The target is a general stress protein from Bacillales. The site approached here by a nanobody (VHH) spans helices, loops and a short stretch of strand, and mixes acidic side chains with hydrophobic ones. Every structure and outcome described below comes from computational prediction, and none has been measured.

Target sequence: MQQVTTEQEIEQAFVQHEKVFVFKNSTTCPISEAAFEELKAFDEANDTGIPVYYLHVQDSRSLSNWVADEWSIKHESPQALLLKEFDVVWSKSHYDIKKDSLLDAARA

Starting nanobody: EVQLVESGGGLVQPGRSLTLSCAASGFTFGIDFQGWYRQAPGKQRELVAAIYSDITYYADSVKGRFTISRDNAKNSIYLQMNSLRPEDTALYYCAARPRGSPGRYWGQGTQVTVSS

Co-folded model of the target and the binder:
Amino acid sequence: MQQVTTEQEIEQAFVQHEKVFVFKNSTTCPISEAAFEELKAFDEANDTGIPVYYLHVQDSRSLSNWVADEWSIKHESPQALLLKEFDVVWSKSHYDIKKDSLLDAARA
Amino acid sequence: EVQLVESGGGLVQPGRSLTLSCAASGFTFGIDFQGWYRQAPGKQRELVAAIYSDITYYADSVKGRFTISRDNAKNSIYLQMNSLRPEDTALYYCAARPRGSPGRYWGQGTQVTVSS
């Protein structure tokens, strides 16, 4: 998985890959820490080849807001998004972010 | 109200070229998503080429052969298809998603058949 800090990095990921995961992480929230560990476990088990990108909301506030505005997705943190062909096709937030839910989304 | 109309499909021999056109009404193509999809018989619809935020995307199977472009004066996008192969045979769809829209608009499709 790879950290992103700019809109350009996210846009370039979409032109390079059919599907991408984007994760909004809160660096000060235990719920977000738990979700981030689930994301790491998913990425280690990920046999789909779908790349995983994350941002830290506290460090990249404008990037986080841009993601919400660009796809008209209510901002939440932690939040996991699956983007396919320049659309959000799946999202989960808070305690719903689990290794198994991420694997199910990747394989759907 | 929003309408996308494709044209330019047809029957061509392998190695030849075609240009597809898609004209929009009810909205204006811009920095939002706009692109071309195709669906071959028995296959899922796949994204072939797109313009998003002034960046172009091409599927690996068409890179170097296909070119997407936009003409703002005609409110149209195009797909230049060169070196056509039989596996390019499909129904080609124009699609667009204005920023903030919950979904995409689709055209009716134009058939491209590449055969000897």

Residues are numbered sequentially along each chain, not by an antibody scheme. At the start, binder Phe33, Leu47, Tyr52 and Tyr57 surround target Phe86, while binder Ile55 lies against target Glu11 and Val15. Arginines 97, 99 and 104 of CDR3 pair with target Glu70 or Asp87. Each mutant is built on and compared with the current lead, initially this design.

The first mutant combines F33M, R97H and R104H. Phe33 rests on target Phe86, while both arginines form salt bridges with target Asp87 and hydrogen bonds to the adjacent backbone. The mutant is inferior by the score. It cannot be placed reliably on the target, possibly because histidine is shorter than arginine and mostly uncharged.

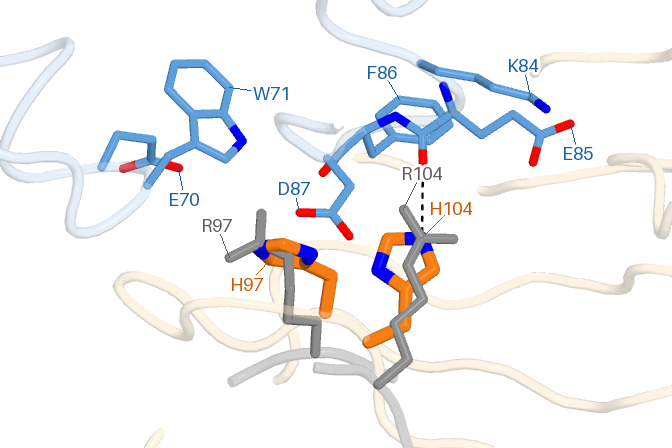
R97H and R104H near target Glu85, Phe86 and Asp87, with old side chains gray, new ones orange and target residues blue. Dashes in these pictures mark polar contacts in a single prediction; only those that persist from model to model count as bonds in the text.

S53R, R97Q and R104L replace a serine that grazes target Glu11 and the same two arginines. By the score, the result is inferior to the starting design. Its pose is uncertain, but an added CDR2 arginine apparently does not make up for those removed near target Asp87.

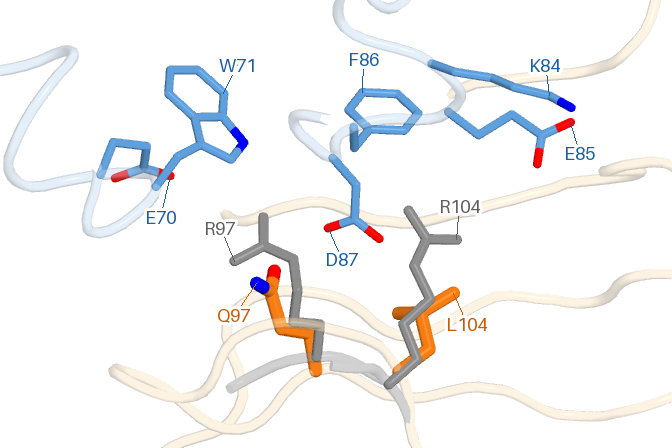
R97Q and R104L, superposed on the earlier pose, near target Phe86 and Asp87.

D32N, S53K and G100R alter Asp32, which has no stable contact, Ser53, beside target Glu11, and Gly100, whose backbone hydrogen-bonds to target Ser72. This mutant is far superior by the score and becomes the current lead. Asn32 hydrogen-bonds to target Glu70, Lys53 forms salt bridges with target Glu11 and Glu70, and Arg100 only brushes the surface. Removing a negative charge and adding positive ones plausibly suits this acidic site, although no substitution is tested alone.

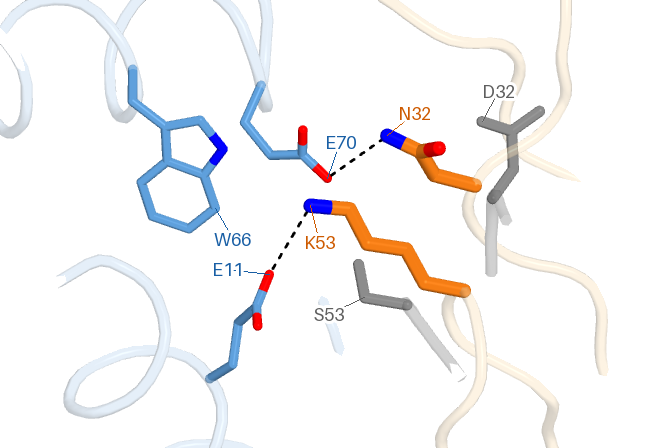
S53K and D32N with target Glu11, Trp66 and Glu70.

Next come F33Y, Y52F and the reversion R100G. Both aromatic residues touch target Phe86, Tyr52 also hydrogen-bonds to target Glu70, and Arg100 skims target Asp69 and Ser72. The score ranks the combination as inferior. Both new rings still meet Phe86 and Gly100 regains its backbone bond, but Phe52 lacks the hydroxyl that bonded to Glu70, one possible cause.

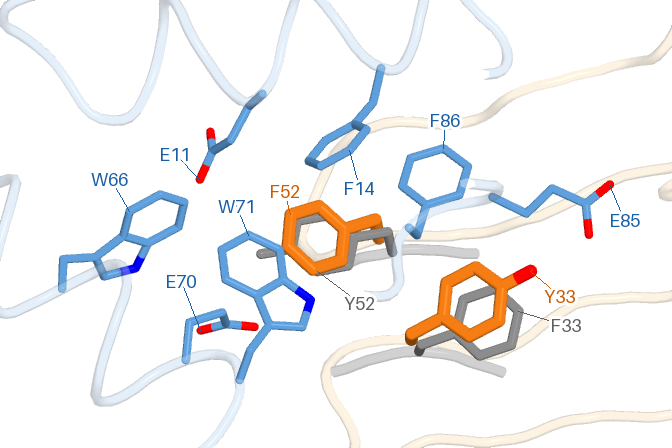
Y52F and F33Y among target Glu11, Glu70, Trp71 and Phe86.

In I55L, P98Y and R99I, only Ile55 starts with a steady contact, against target Val15. The mutant proves superior by the score, and all three substitutions are carried forward. Leu55 covers target Glu11 as well as Val15, and binder Tyr57 also reaches Val15, while Tyr98 and Ile99 make no lasting contact. A better fit of CDR2 against this helix may account for the gain.

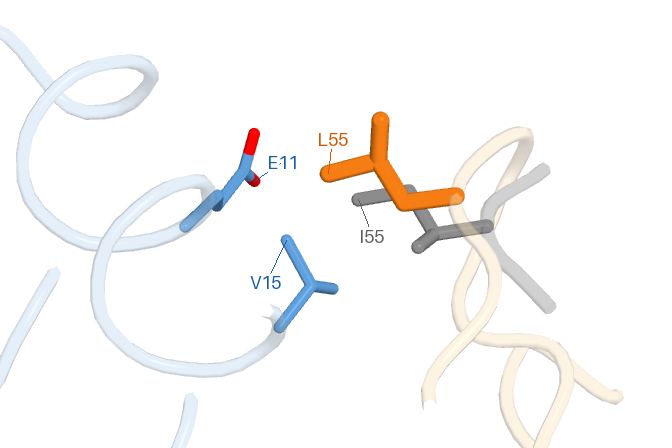
I55L beside target Glu11 and Val15.

Y52F, Y57N and R104M affect Tyr52's hydrogen bond to target Glu70, Tyr57's packing against target Val15 and Phe86, and Arg104's bonds to the target backbone at Glu85 and Phe86. The outcome is far inferior by the score. No dependable pose emerges, perhaps because several anchors are removed at once.

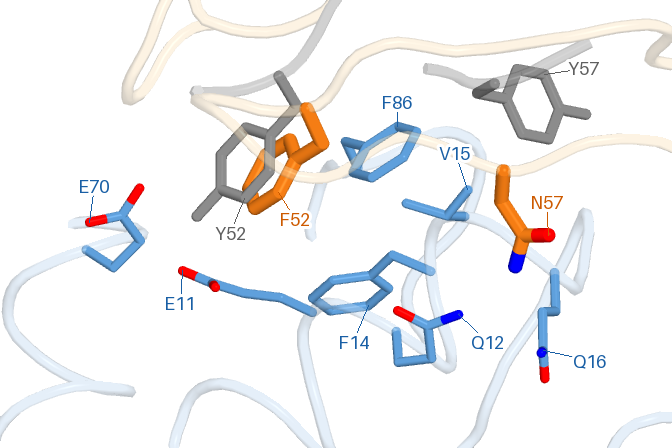
Y52F and Y57N with target Val15, Glu70 and Phe86.

Another mutant carries Y52Q, R97Y and R100N. In the current lead, Tyr52 and Arg97 both engage target Glu70 and Phe86, and Arg100 meets target Asp69 and Ser72. By the score, this set is markedly inferior. Its contacts cannot be assigned with confidence, though losing two positive charges and the ring at position 52 could be responsible.

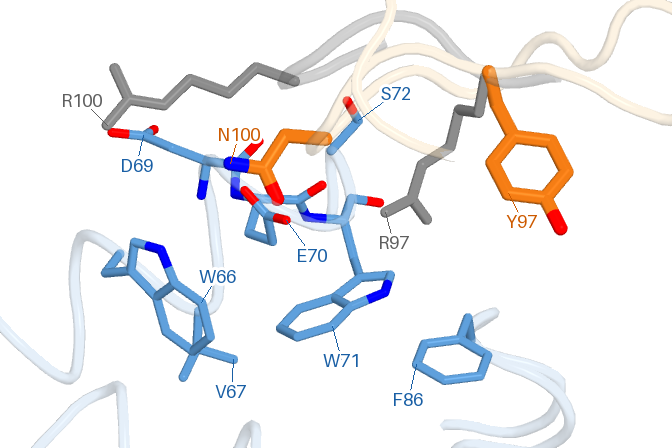
R97Y and R100N, superposed on the earlier pose, near target Asp69, Glu70 and Ser72.

F33Y, R97Y and R104S change three neighbors of target Phe86: Phe33 leans on it, and both arginines bond to its backbone. The mutant is far inferior by the score and has no well-defined placement. The likely difficulty is that neutral hydroxyl groups cannot reproduce arginine's charge and multiple hydrogen-bond donors.

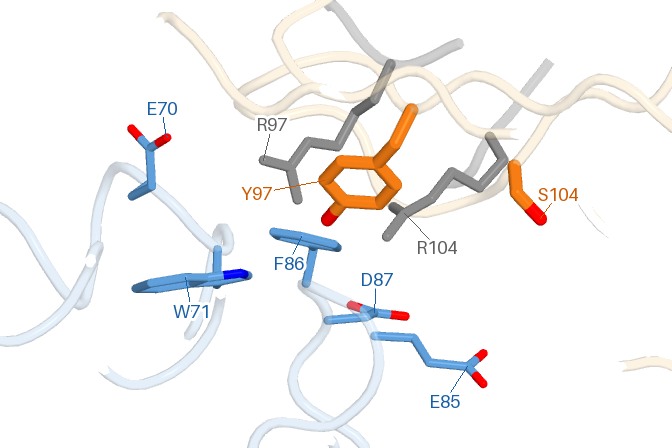
R97Y and R104S near target Glu70, Glu85, Phe86 and Asp87.

F33L, A50R and R97Y also center on target Phe86, which Phe33 presses against, Ala50 lightly touches and Arg97 holds by the backbone. The score places this mutant as much inferior. The nanobody shifts: Arg50 pairs with target Glu85 and bonds to the backbone of target Phe14 and His17, while Leu33 and Tyr97 settle against Glu85. These contacts seem not to repay those lost, including binder Asn32's bond to target Glu70.

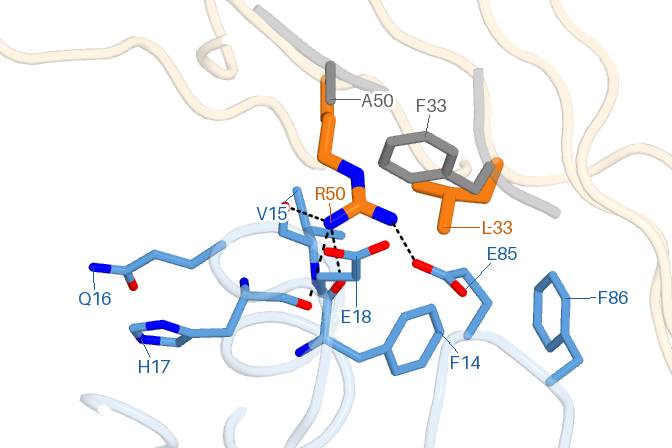
A50R and F33L near target Phe14, His17 and Glu85, with the old binder superposed on the new pose.

N32S, F33W and Y57R replace the asparagine bonded to target Glu70 and two rings on target Phe86, of which Tyr57 also covers target Val15. This combination is far inferior by the score. Ser32 and Trp33 retain their partners, whereas Arg57 leaves Phe86 for target Glu18 and the Val15 backbone. Disturbed packing around Phe86 is a plausible cause.

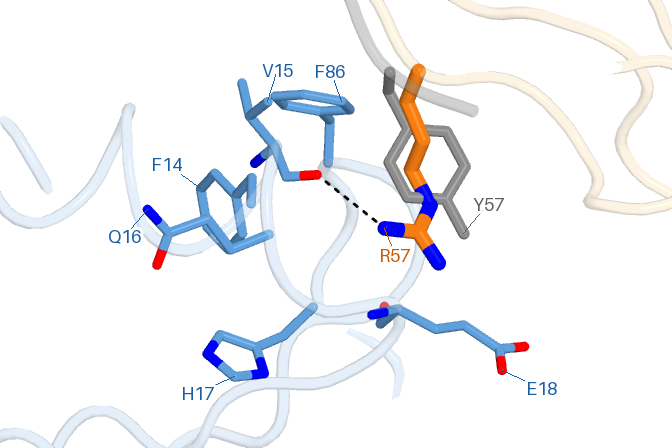
Y57R with target Val15, Glu18 and Phe86.

P102V, G103P and R104Y lie together in CDR3, where Pro102 touches target Ser72, Gly103 has no steady partner and Arg104 bonds to the backbone of target Glu85 and Phe86. The mutant is inferior by the score. None of the new residues keeps a contact, which suggests that this end of the loop loses its hold.

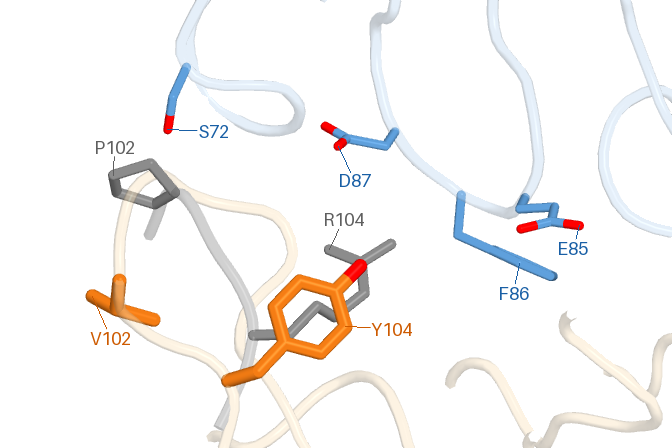
R104Y and P102V near target Ser72, Glu85 and Asp87.

G30L, F33L and T56P change a glycine without stable contacts, the ring on target Phe86 and a threonine that grazes target Val15. Superior by the score, this mutant becomes the current lead. Leu33 still meets Phe86, and Leu30 and Pro56 add no contacts. Elsewhere, binder Tyr52 gains Val15 and binder Lys53 recovers a salt bridge to target Glu70, so the benefit may be indirect.

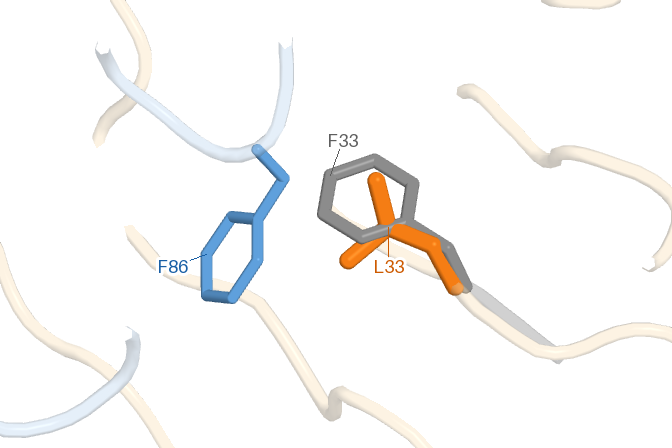
F33L beside target Phe86.

L55F, P102Y and R104N replace Leu55 on target Glu11 and Val15, Pro102 near target Ser72, and Arg104 at target Glu85 and Asp87. By the score, the result is far inferior. Phe55 keeps only Val15, Tyr102 and Asn104 find no steady partner, and binder Lys53 loses its bridge to target Glu70. The two missing salt bridges probably contribute.

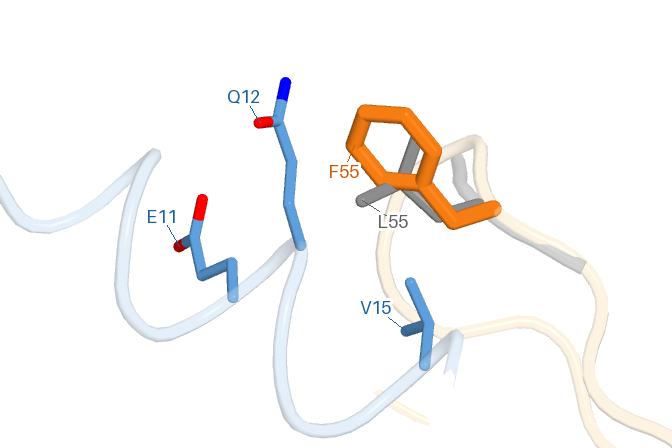
L55F with target Glu11, Gln12 and Val15.

Y52F is now joined by P56E and P102L. Tyr52 contacts target Glu11, Val15, Trp71 and Phe86 and bonds to target Glu70, while the prolines only skim the surface. The mutant comes out inferior by the score. Phe52 retains just Glu11 and Phe86, and Glu56 and Leu102 gain nothing. This again points to the hydroxyl, although added negative charge could also matter.

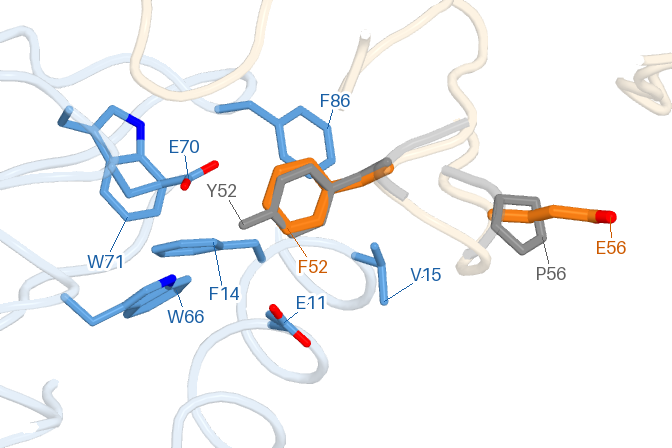
Y52F and P56E near target Glu11, Val15, Glu70 and Phe86.

N32W, L55K and S101H involve Asn32's bond to target Glu70, Leu55's packing on target Glu11 and Val15, and Ser101's backbone bond to target Ser72. The score marks this mutant as far inferior. Trp32 lies against target Glu70 and Trp71, but Lys55 disengages and His101 scarcely reaches Ser72. The new packing apparently cannot offset the lost hydrogen bonds and hydrophobic contact.

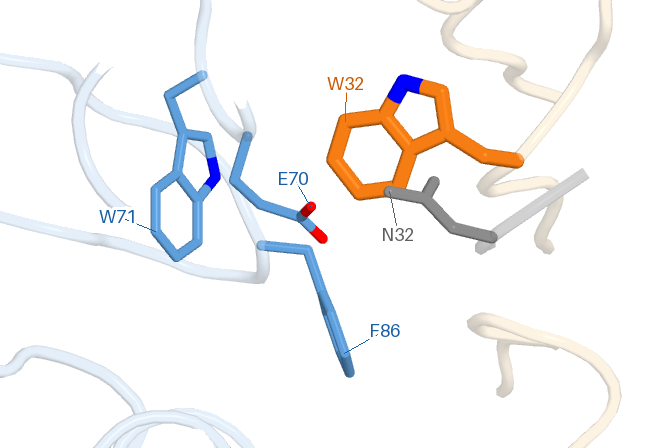
N32W with target Glu70, Trp71 and Phe86.

R100Y, P102V and R104S exchange Arg100 at target Asp69 and Ser72, Pro102 at the edge of Ser72, and Arg104 at target Glu85 and Asp87. This set is inferior by the score. Tyr100 stays on Asp69 without the Ser72 bond, and Val102 and Ser104 lack stable contacts. A less positive loop presumably complements the acidic surface less well.

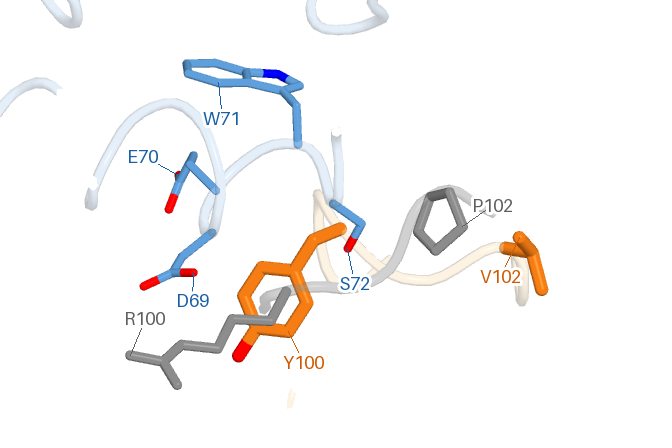
R100Y and P102V near target Asp69 and Ser72.

R97I, R100K and P102T alter Arg97, bonded to the backbone of target Phe86, and the same two residues near target Ser72. The mutant is far inferior by the score. Lys100 preserves the charge and contacts of Arg100, whereas Ile97 and Thr102 make no steady contact. Loss of Arg97 is therefore the likeliest cause, though it is not isolated.

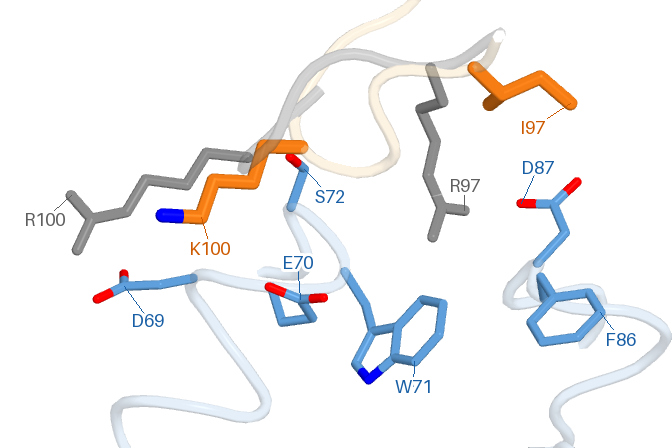
R100K and R97I with target Asp69, Glu70, Ser72 and Phe86.

L33Q, A50W and L55I change Leu33 on target Phe86, Ala50 at its fringe, and Leu55 on target Glu11 and Val15. By the score, the combination is greatly inferior. Trp50 reaches Phe86, but Gln33 makes only glancing contacts and Ile55 gives up Glu11. A polar amide may be a poor partner for Phe86, and the bulky tryptophan may disturb its neighbors.

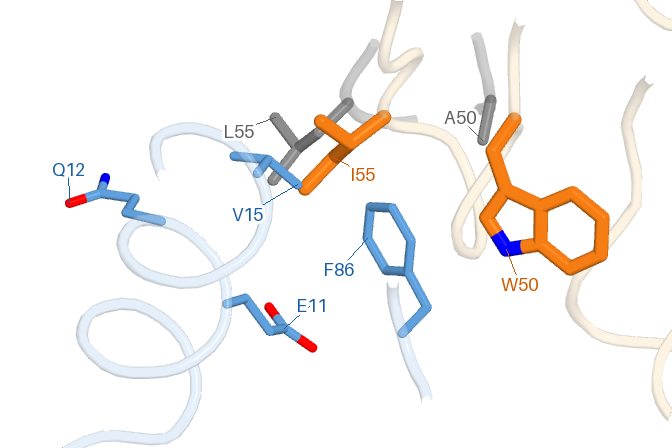
L55I and A50W with target Glu11, Val15 and Phe86.

The best design overall carries G30L, D32N, F33L, S53K, I55L, T56P, P98Y, R99I and G100R. It is far superior to the start by the score, and its interface is predicted with confidence.

Final nanobody: EVQLVESGGGLVQPGRSLTLSCAASGFTFLINLQGWYRQAPGKQRELVAAIYKDLPYYADSVKGRFTISRDNAKNSIYLQMNSLRPEDTALYYCAARYIRSPGRYWGQGTQVTVSS

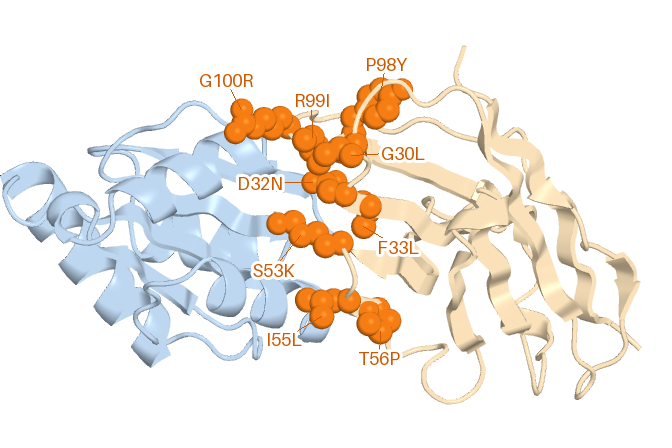
The final complex, with the target pale blue, the binder pale orange and side chains that differ from the start as orange spheres.

The predictions favor a binder that covers target Phe86 and Val15 with leucines and aromatic rings, here Leu33, Leu47, Tyr52, Leu55 and Tyr57. Around this patch they favor hydrogen-bond donors and positive charge: binder Asn32 and the Tyr52 hydroxyl at target Glu70, and binder Lys53 between target Glu11 and Glu70. In CDR3, Arg97 and Arg104 hold the target segment from Glu85 to Asp87, while the backbone at positions 100 and 101 meets target Ser72.

The predictions disfavor replacing binder Tyr52, Arg97 or Arg104, since every mutant that does so is inferior. They also argue against trading the packing residues at binder positions 33, 55 and 57 for amide or charged side chains, and against bulk at position 50. Because substitutions are always tested in groups, these preferences for individual positions remain inferences.